# Mutating an antibody against a carboxymuconolactone decarboxylase-like protein

We start with an antibody Fv modelled against a carboxymuconolactone decarboxylase-like domain-containing protein from unclassified Candidatus Rokubacteria. All structures and binding effects here are computed, not measured.

Target: MTYGPVEGLVLRYAEQLTTRAAVDDALHAELGRHLSDREIVELAATIATANFTNRINGALAIEPER

Starting design: VH: EVQLVQSGAEVKKPGSSVKVSCKASGYTYTDNYIHWVRQAPGQSLEWIGYIIMSDGKSDYNQKFKNRATLTVDNPTNTAYMELSSLRSEDTAFYYCVNKRVLHQYWGQGTLVTVSS VL: DIQLTQSPSTLSASVGDRVTITCRASESIDKGALNLLTWFQQKPGKAPKLLMYAAFMLKSGVPSRFSGSGSGTEFTLTISSLQPDDFATYYCQQGLLTVISFGQGTKVEVK

Backbone model:
Amino acid sequence: MTYGPVEGLVLRYAEQLTTRAAVDDALHAELGRHLSDREIVELAATIATANFTNRINGALAIEPER
Amino acid sequence: EVQLVQSGAEVKKPGSSVKVSCKASGYTYTDNYIHWVRQAPGQSLEWIGYIIMSDGKSDYNQKFKNRATLTVDNPTNTAYMELSSLRSEDTAFYYCVNKRVLHQYWGQGTLVTVSS
Amino acid sequence: DIQLTQSPSTLSASVGDRVTITCRASESIDKGALNLLTWFQQKPGKAPKLLMYAAFMLKSGVPSRFSGSGSGTEFTLTISSLQPDDFATYYCQQGLLTVISFGQGTKVEVK
């Protein structure tokens, strides 16, 4: 099984945004060679939304019931 | 918007082969991963494999590795799935799927019927 | 490879019921808080229809009574108030760009 280079870039993008709340300019530029601007904005927004939800649930100890 | 248009329905005899085409259209600047998925009547979705349009690299579900062949024709932006040694249990809808990171685009499906 | 197991396999429900479908992955699919889990709806004789992507993002045009949640190994699709149009089979799918896998499906049928 061979991973394409784009998979690696997406995973690094998600990791940086989650851990640093920022992404290296070089990584963003490299991803832009494979994804459109719209796709990158959607990816970033999706990761940020997940981070928001995770932080709220973690901080408030919200338990899904049943 | 990416659109995937597949070739028409096929009726095949056991032991023969079928080749389904999937022509992609729309705006693309990057490598496109074309997946092939099938669904026999009343059954679950089953992944066959993928191929990368730009360089033709592919990988297969182990179940299909000996019978399925994925190819591409870059000039026409068309992917192909060939399945050999057909059996009645290969009767299914075959779909091509263009996978992007967050979104995916499905062809309309191609019914392949294998009967005596 | 990552196996997806849905539960229940079949669910009987009435219009107005709250319906919850679970998809469990054999290993975590969380990558930097990104969980690439997709939900599909399929009616007999029709192609699968995308409902949700990235576990919780609603596809444009899909009614808001559908919602998704979960991360890592366990994901849920919820229909807050079941409508006649919602009797169908639901599938989960995971994958980034290469190897993908599907759950076996959950059939939601009239009680």

Numbering runs sequentially along each chain. H: and L: mark the antibody's heavy and light chains, and unprefixed residues are the target's.

The Fv sits against a largely helical surface. CDR-H3 reaches Val10, Leu35, Glu39, Glu42 and Leu43. CDR-L1 lies along Leu11, Ala14 and Thr18, CDR-L2 meets Thr49 and Ala50, and CDR-L3 covers the N-terminal region around Glu7. Each candidate is compared with the template, the best design so far.

## H:Q104K/L:F56S

Q: Quick sanity check on H:Q104K/L:F56S: gain, loss, or wash?

A: A large predicted loss, with no reliable pose. H:Gln104 has no lasting contact, whereas L:Phe56 rests on Thr49 and Ala50. Small, polar serine may leave that patch uncovered, though the lysine could also contribute.

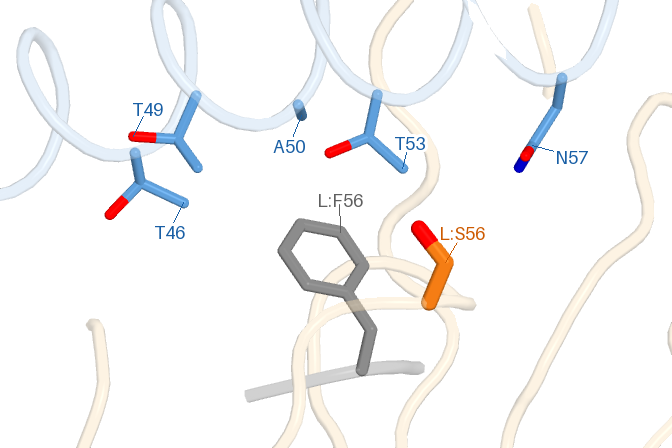
L:F56S near Thr49 and Ala50, with the old side chain gray, the new one orange and target residues blue. In every panel, a dashed line is a polar contact in that particular model; only those that persist from model to model count as bonds in the text.

## H:T30Y/H:V101M/L:L96K

Q: How would binding shift if the binder took on H:T30Y/H:V101M/L:L96K?

A: It would likely weaken sharply, and the model cannot place the antibody confidently. In the template, H:Thr30 grazes Arg33 and His34, while H:Val101 and L:Leu96 both touch Val10. Extra bulk or charge beside that nonpolar residue may be costly.

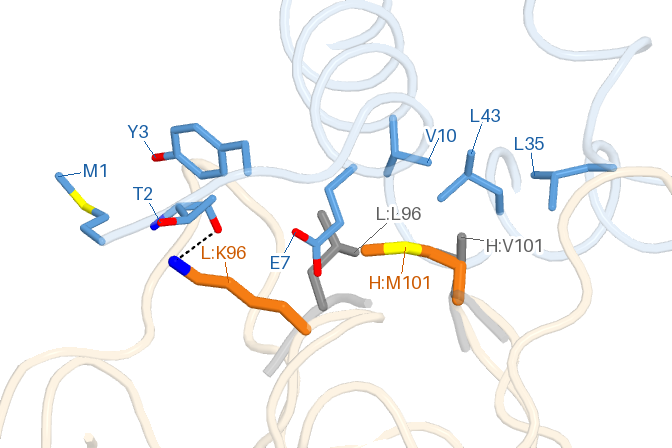
H:V101M/L:L96K near Glu7, Val10 and Leu35.

## L:K31Y/L:G32Y

Q: Is L:K31Y/L:G32Y harmful or helpful to the complex?

A: Neither; it is predicted to be roughly neutral. L:Tyr31 keeps the Leu11 contact. L:Tyr32 trades glycine's backbone hydrogen bond to Thr18 for a bond to Glu15 and contact with Glu15, Thr18 and Thr19. L:Ala33 also reaches Ala50. This edge seems to have room for rings without rewarding them.

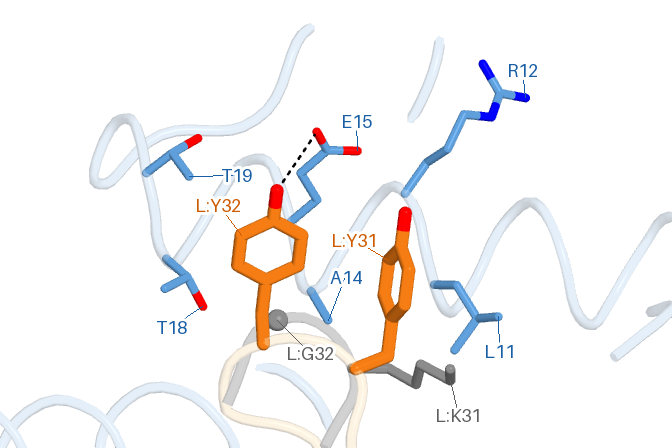
L:K31Y/L:G32Y beside Leu11, Glu15, Thr18 and Thr19.

## H:Q104S/L:V99G

Q: How would H:Q104S/L:V99G change engagement with the target?

A: It weakens predicted engagement. Neither residue at H:104 holds a contact, but L:Gly99 gives up valine's contact with Met1. Losing that nonpolar cover, or loosening the loop, could explain the decline.

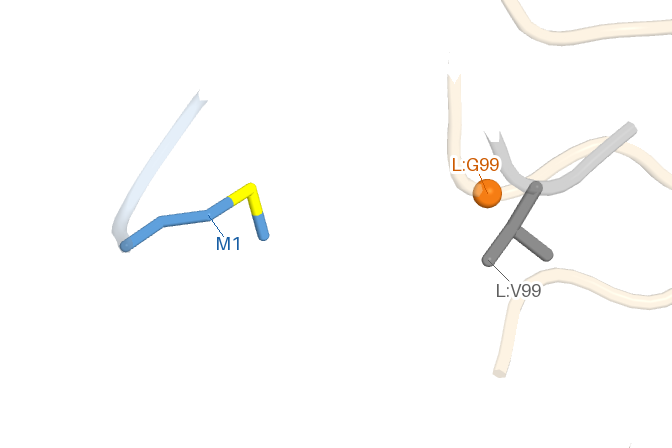
L:V99G beside Met1.

## H:R100L/L:G32S/L:L96K

Q: Should H:R100L/L:G32S/L:L96K be considered a downgrade from the template?

A: Yes, a steep predicted downgrade, with no dependable pose. Leucine cannot reproduce H:Arg100's salt bridge to Glu39, and lysine again replaces L:Leu96 beside Val10. Either could mask whatever serine does near Thr18.

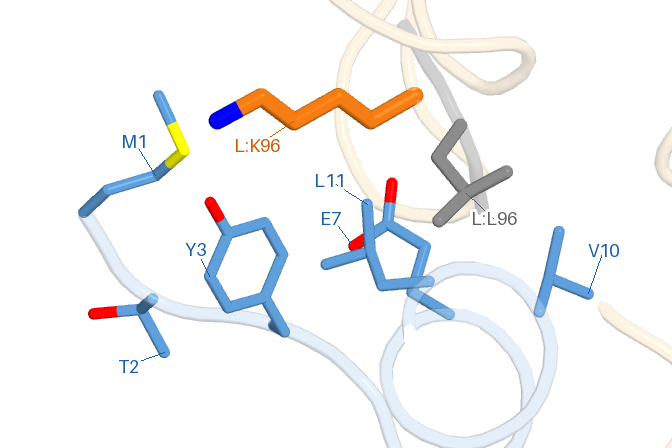
L:L96K near Glu7, Val10 and Leu11.

## H:T30Q/H:Y33R/H:R100Y

Q: What's the effect of H:T30Q/H:Y33R/H:R100Y on binding?

A: Negative, and strongly so in the prediction, which leaves the placement uncertain. H:Thr30 and H:Tyr33 offer little direct contact to lose. Removing the positive partner of Glu39 is the likelier cause, although it is not isolated.

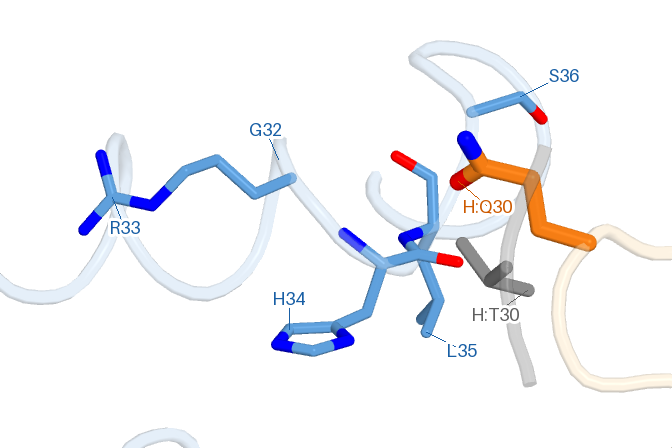
H:T30Q near Arg33 and His34.

## H:D59E/H:V101D

Q: Gain, loss, or wash for H:D59E/H:V101D?

A: A heavy predicted loss, again without a trustworthy pose. H:Asp59 has no stable target contact, but H:Val101 nestles against Val10 and Leu35. An aspartate there would probably have to shed water beside nonpolar side chains, near the like-charged Glu39.

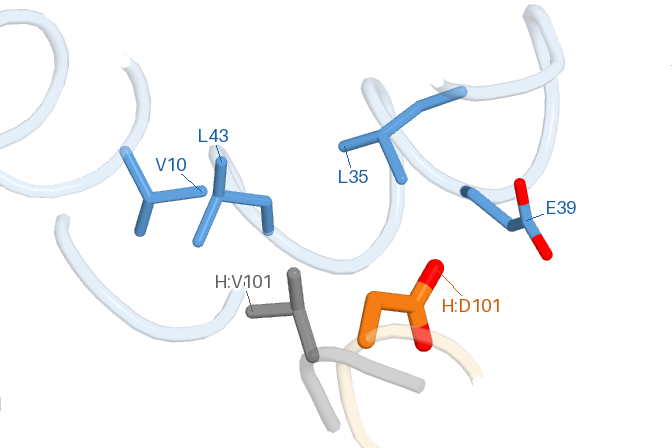
H:V101D near Val10, Leu35 and Glu39.

## L:F56L/L:L96M/L:L97M

Q: How would binding shift with L:F56L/L:L96M/L:L97M?

A: It would probably strengthen, and this candidate becomes the template. L:Leu56 keeps Ala50 while neighboring L:Met57 takes over Thr49. L:Met96 adds Leu11 to its Glu7 and Val10 contacts. L:Met97 preserves contact with Val6 and Glu7, including the backbone hydrogen bond. Flexible nonpolar chains may fit this helix better, but no mutation earns the credit alone.

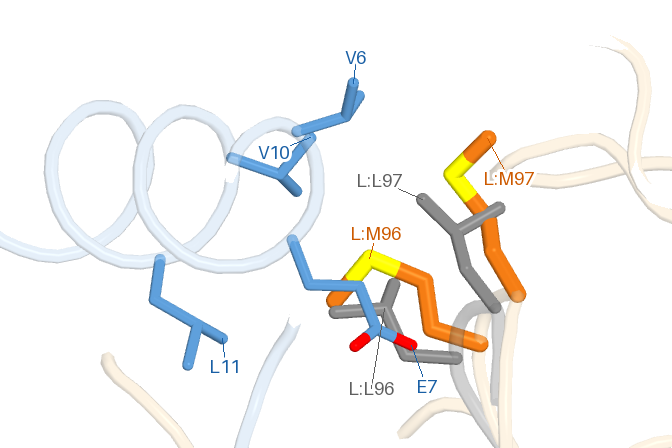
L:L96M/L:L97M along Val6, Glu7, Val10 and Leu11.

## L:Y53R/L:M96Y/L:T98S

Q: Is L:Y53R/L:M96Y/L:T98S helpful or harmful?

A: Very harmful, the model predicts. Framework residue L:Tyr53 donates a hydrogen bond to Glu42, and arginine finds no lasting replacement despite its complementary charge. L:Tyr96 loses Val10. L:Ser98 retains threonine's hydrogen bonds to Glu7 with less packing, so suspicion falls mainly on the other two.

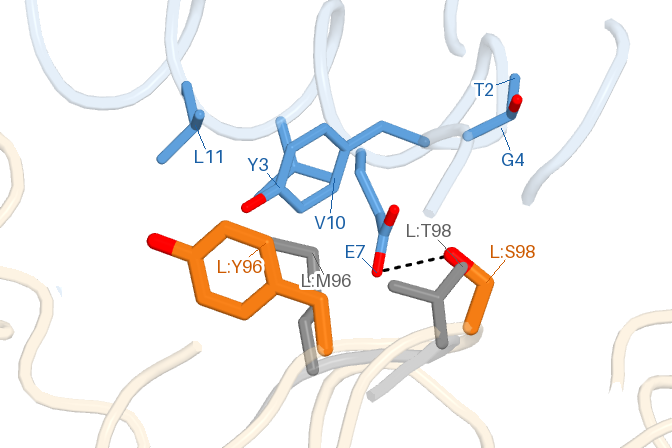
L:M96Y/L:T98S near Glu7, Val10 and Leu11.

## H:Y29R/H:V101G

Q: How would H:Y29R/H:V101G change engagement?

A: It greatly weakens modelled engagement. H:Tyr29 lies across His34, Leu35 and Ser36; arginine keeps only His34 of these and bonds to the backbone of Gly32 and Arg33. H:Gly101 loses Val10 and only brushes Leu35. The new polar bonds apparently cannot repay the lost nonpolar cover.

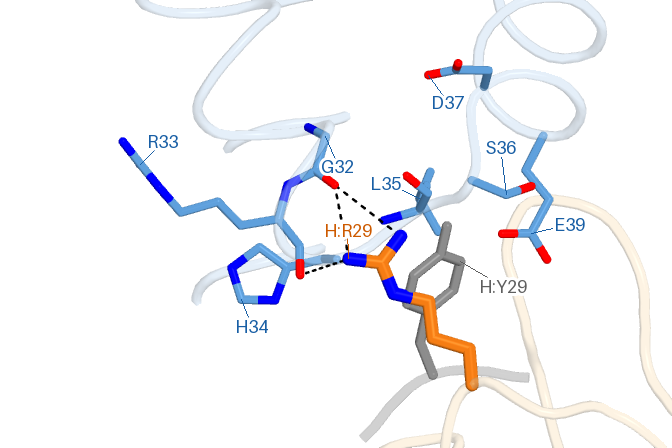
H:Y29R near Gly32, Arg33, His34, Leu35 and Ser36.

## L:A54T/L:L56R/L:T98D

Q: Is L:A54T/L:L56R/L:T98D a downgrade from the template?

A: Yes, a major predicted downgrade. L:Thr54 meets Thr46 more fully, but L:Arg56 leaves Ala50 and L:Met57 leaves Thr49. L:Asp98 swaps the Glu7 hydrogen bonds for one to the Gly4 backbone, placing its negative charge near Glu7. Repulsion and lost packing plausibly outweigh small gains elsewhere, such as H:Tyr29 reaching Glu39.

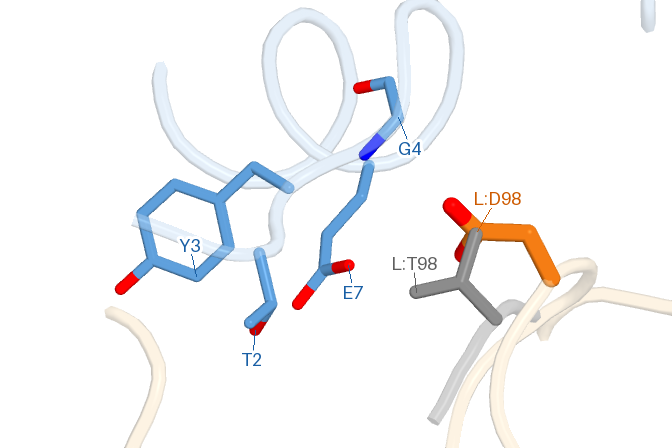
L:T98D near Gly4 and Glu7.

## H:Y29S/H:H103L/L:L34V

Q: What does H:Y29S/H:H103L/L:L34V do to binding?

A: Negative: the predicted drop is large and no convincing pose emerges. Serine removes the ring beside Leu35, leucine cannot supply H:His103's hydrogen bond to Glu42, and valine shortens L:Leu34's reach toward Ala14 and Leu43. Any of these could matter.

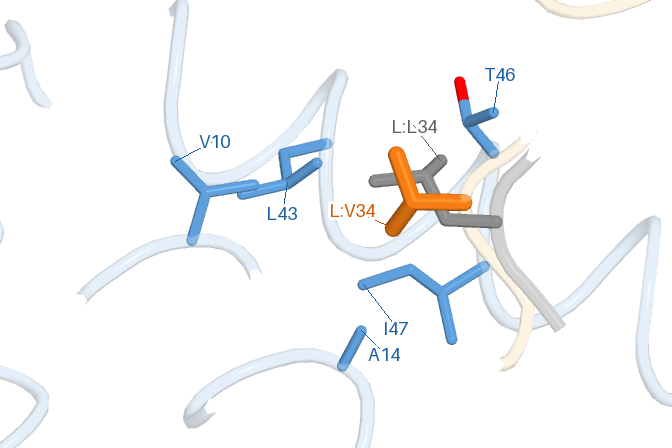
L:L34V near Ala14, Leu43 and Ile47.

## L:G32A/L:L34F/L:Y53W

Q: Quick check on L:G32A/L:L34F/L:Y53W: gain, loss, or wash?

A: A predicted loss. L:Ala32 touches Ala14 and Glu15 but drops the Thr18 bond. L:Phe34 exchanges Leu43 for Ile47, L:Trp53 bonds to Thr46 instead of Glu42, and L:Leu56 loses Ala50. The larger rings may push the light chain out of register.

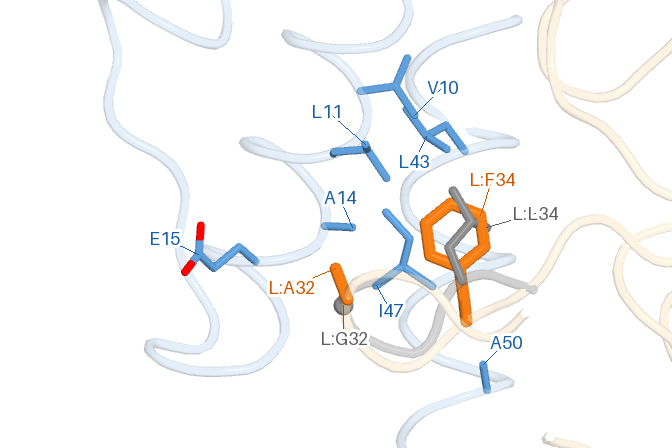
L:G32A/L:L34F near Ala14, Glu15, Leu43 and Ile47.

## H:L102F/L:T98L

Q: How would binding shift if the binder took on H:L102F/L:T98L?

A: It would likely weaken. H:Phe102 meets Glu42, Leu43 and Thr46 just as leucine does. L:Leu98 gains Tyr3 and keeps the backbone bond to Glu7, but lacks the hydroxyl that also bonds to that carboxylate. This may be the cost, though the phenylalanine is not cleared.

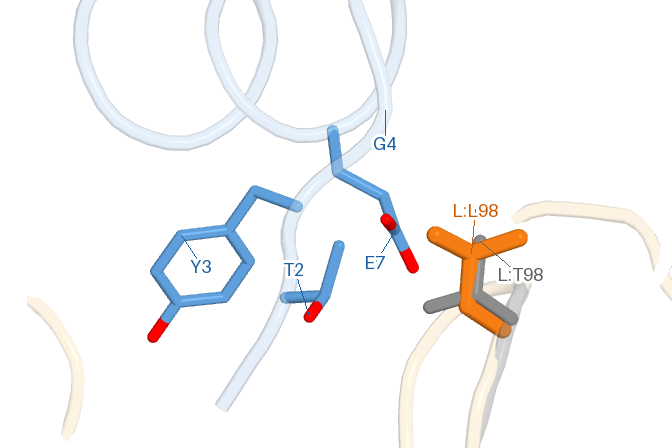
L:T98L near Tyr3 and Glu7.

## L:G32S/L:T98S

Q: Is L:G32S/L:T98S harmful or helpful to the complex?

A: Helpful in the prediction, so it becomes the template. L:Ser32 adds contact with Ala14 and Glu15 while keeping the backbone bond to Thr18. L:Ser98 preserves the Glu7 hydrogen bonds. Both mutations appeared in poor candidates earlier, which suggests that their companions caused those losses. Their separate contributions remain unknown.

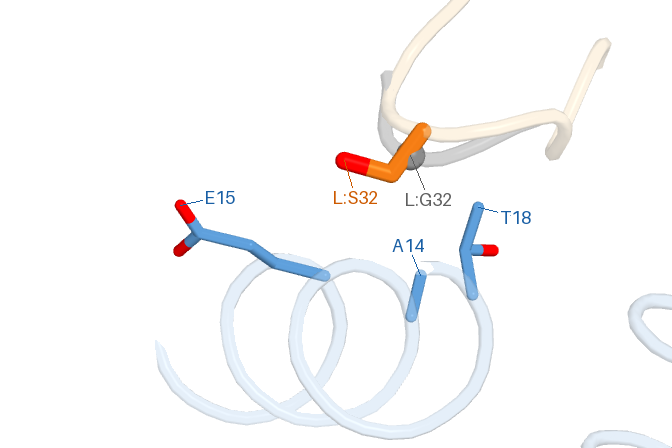
L:G32S beside Ala14, Glu15 and Thr18.

## The resulting design

The best design carries L:G32S/L:F56L/L:L96M/L:L97M/L:T98S and an unchanged heavy chain. It is predicted to bind better than the start, with moderate confidence in the interface.

Final design: VH: EVQLVQSGAEVKKPGSSVKVSCKASGYTYTDNYIHWVRQAPGQSLEWIGYIIMSDGKSDYNQKFKNRATLTVDNPTNTAYMELSSLRSEDTAFYYCVNKRVLHQYWGQGTLVTVSS VL: DIQLTQSPSTLSASVGDRVTITCRASESIDKSALNLLTWFQQKPGKAPKLLMYAALMLKSGVPSRFSGSGSGTEFTLTISSLQPDDFATYYCQQGMMSVISFGQGTKVEVK

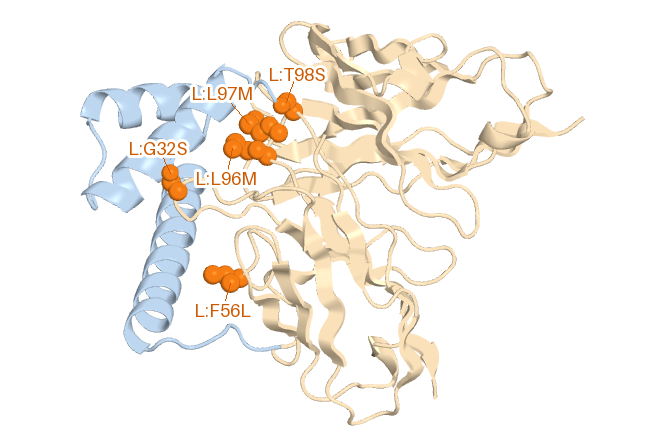
The final complex, with the target pale blue, the binder pale orange and the changed side chains as orange spheres.

## What this target wants

Because mutations came in groups, these preferences are inferences. The predictions favor moderately sized nonpolar side chains along the helices: methionine at L:96 and L:97 against Val6, Val10 and Leu11, valine at H:101, and leucine at H:102, L:34 and L:56. They also favor keeping H:Tyr29 near Ser36 and L:Val99 against Met1.

The target's glutamates appear to want well-placed partners: H:Arg100 for Glu39, H:His103 and L:Tyr53 for Glu42, and a small hydroxyl side chain at L:98 for Glu7. Serine at L:32 adds contact without sacrificing Thr18.

The predictions argue against charges on the nonpolar patches, an acid beside Glu7, glycine in place of contacting valines, and larger rings at L:34, L:53, L:96 or H:102.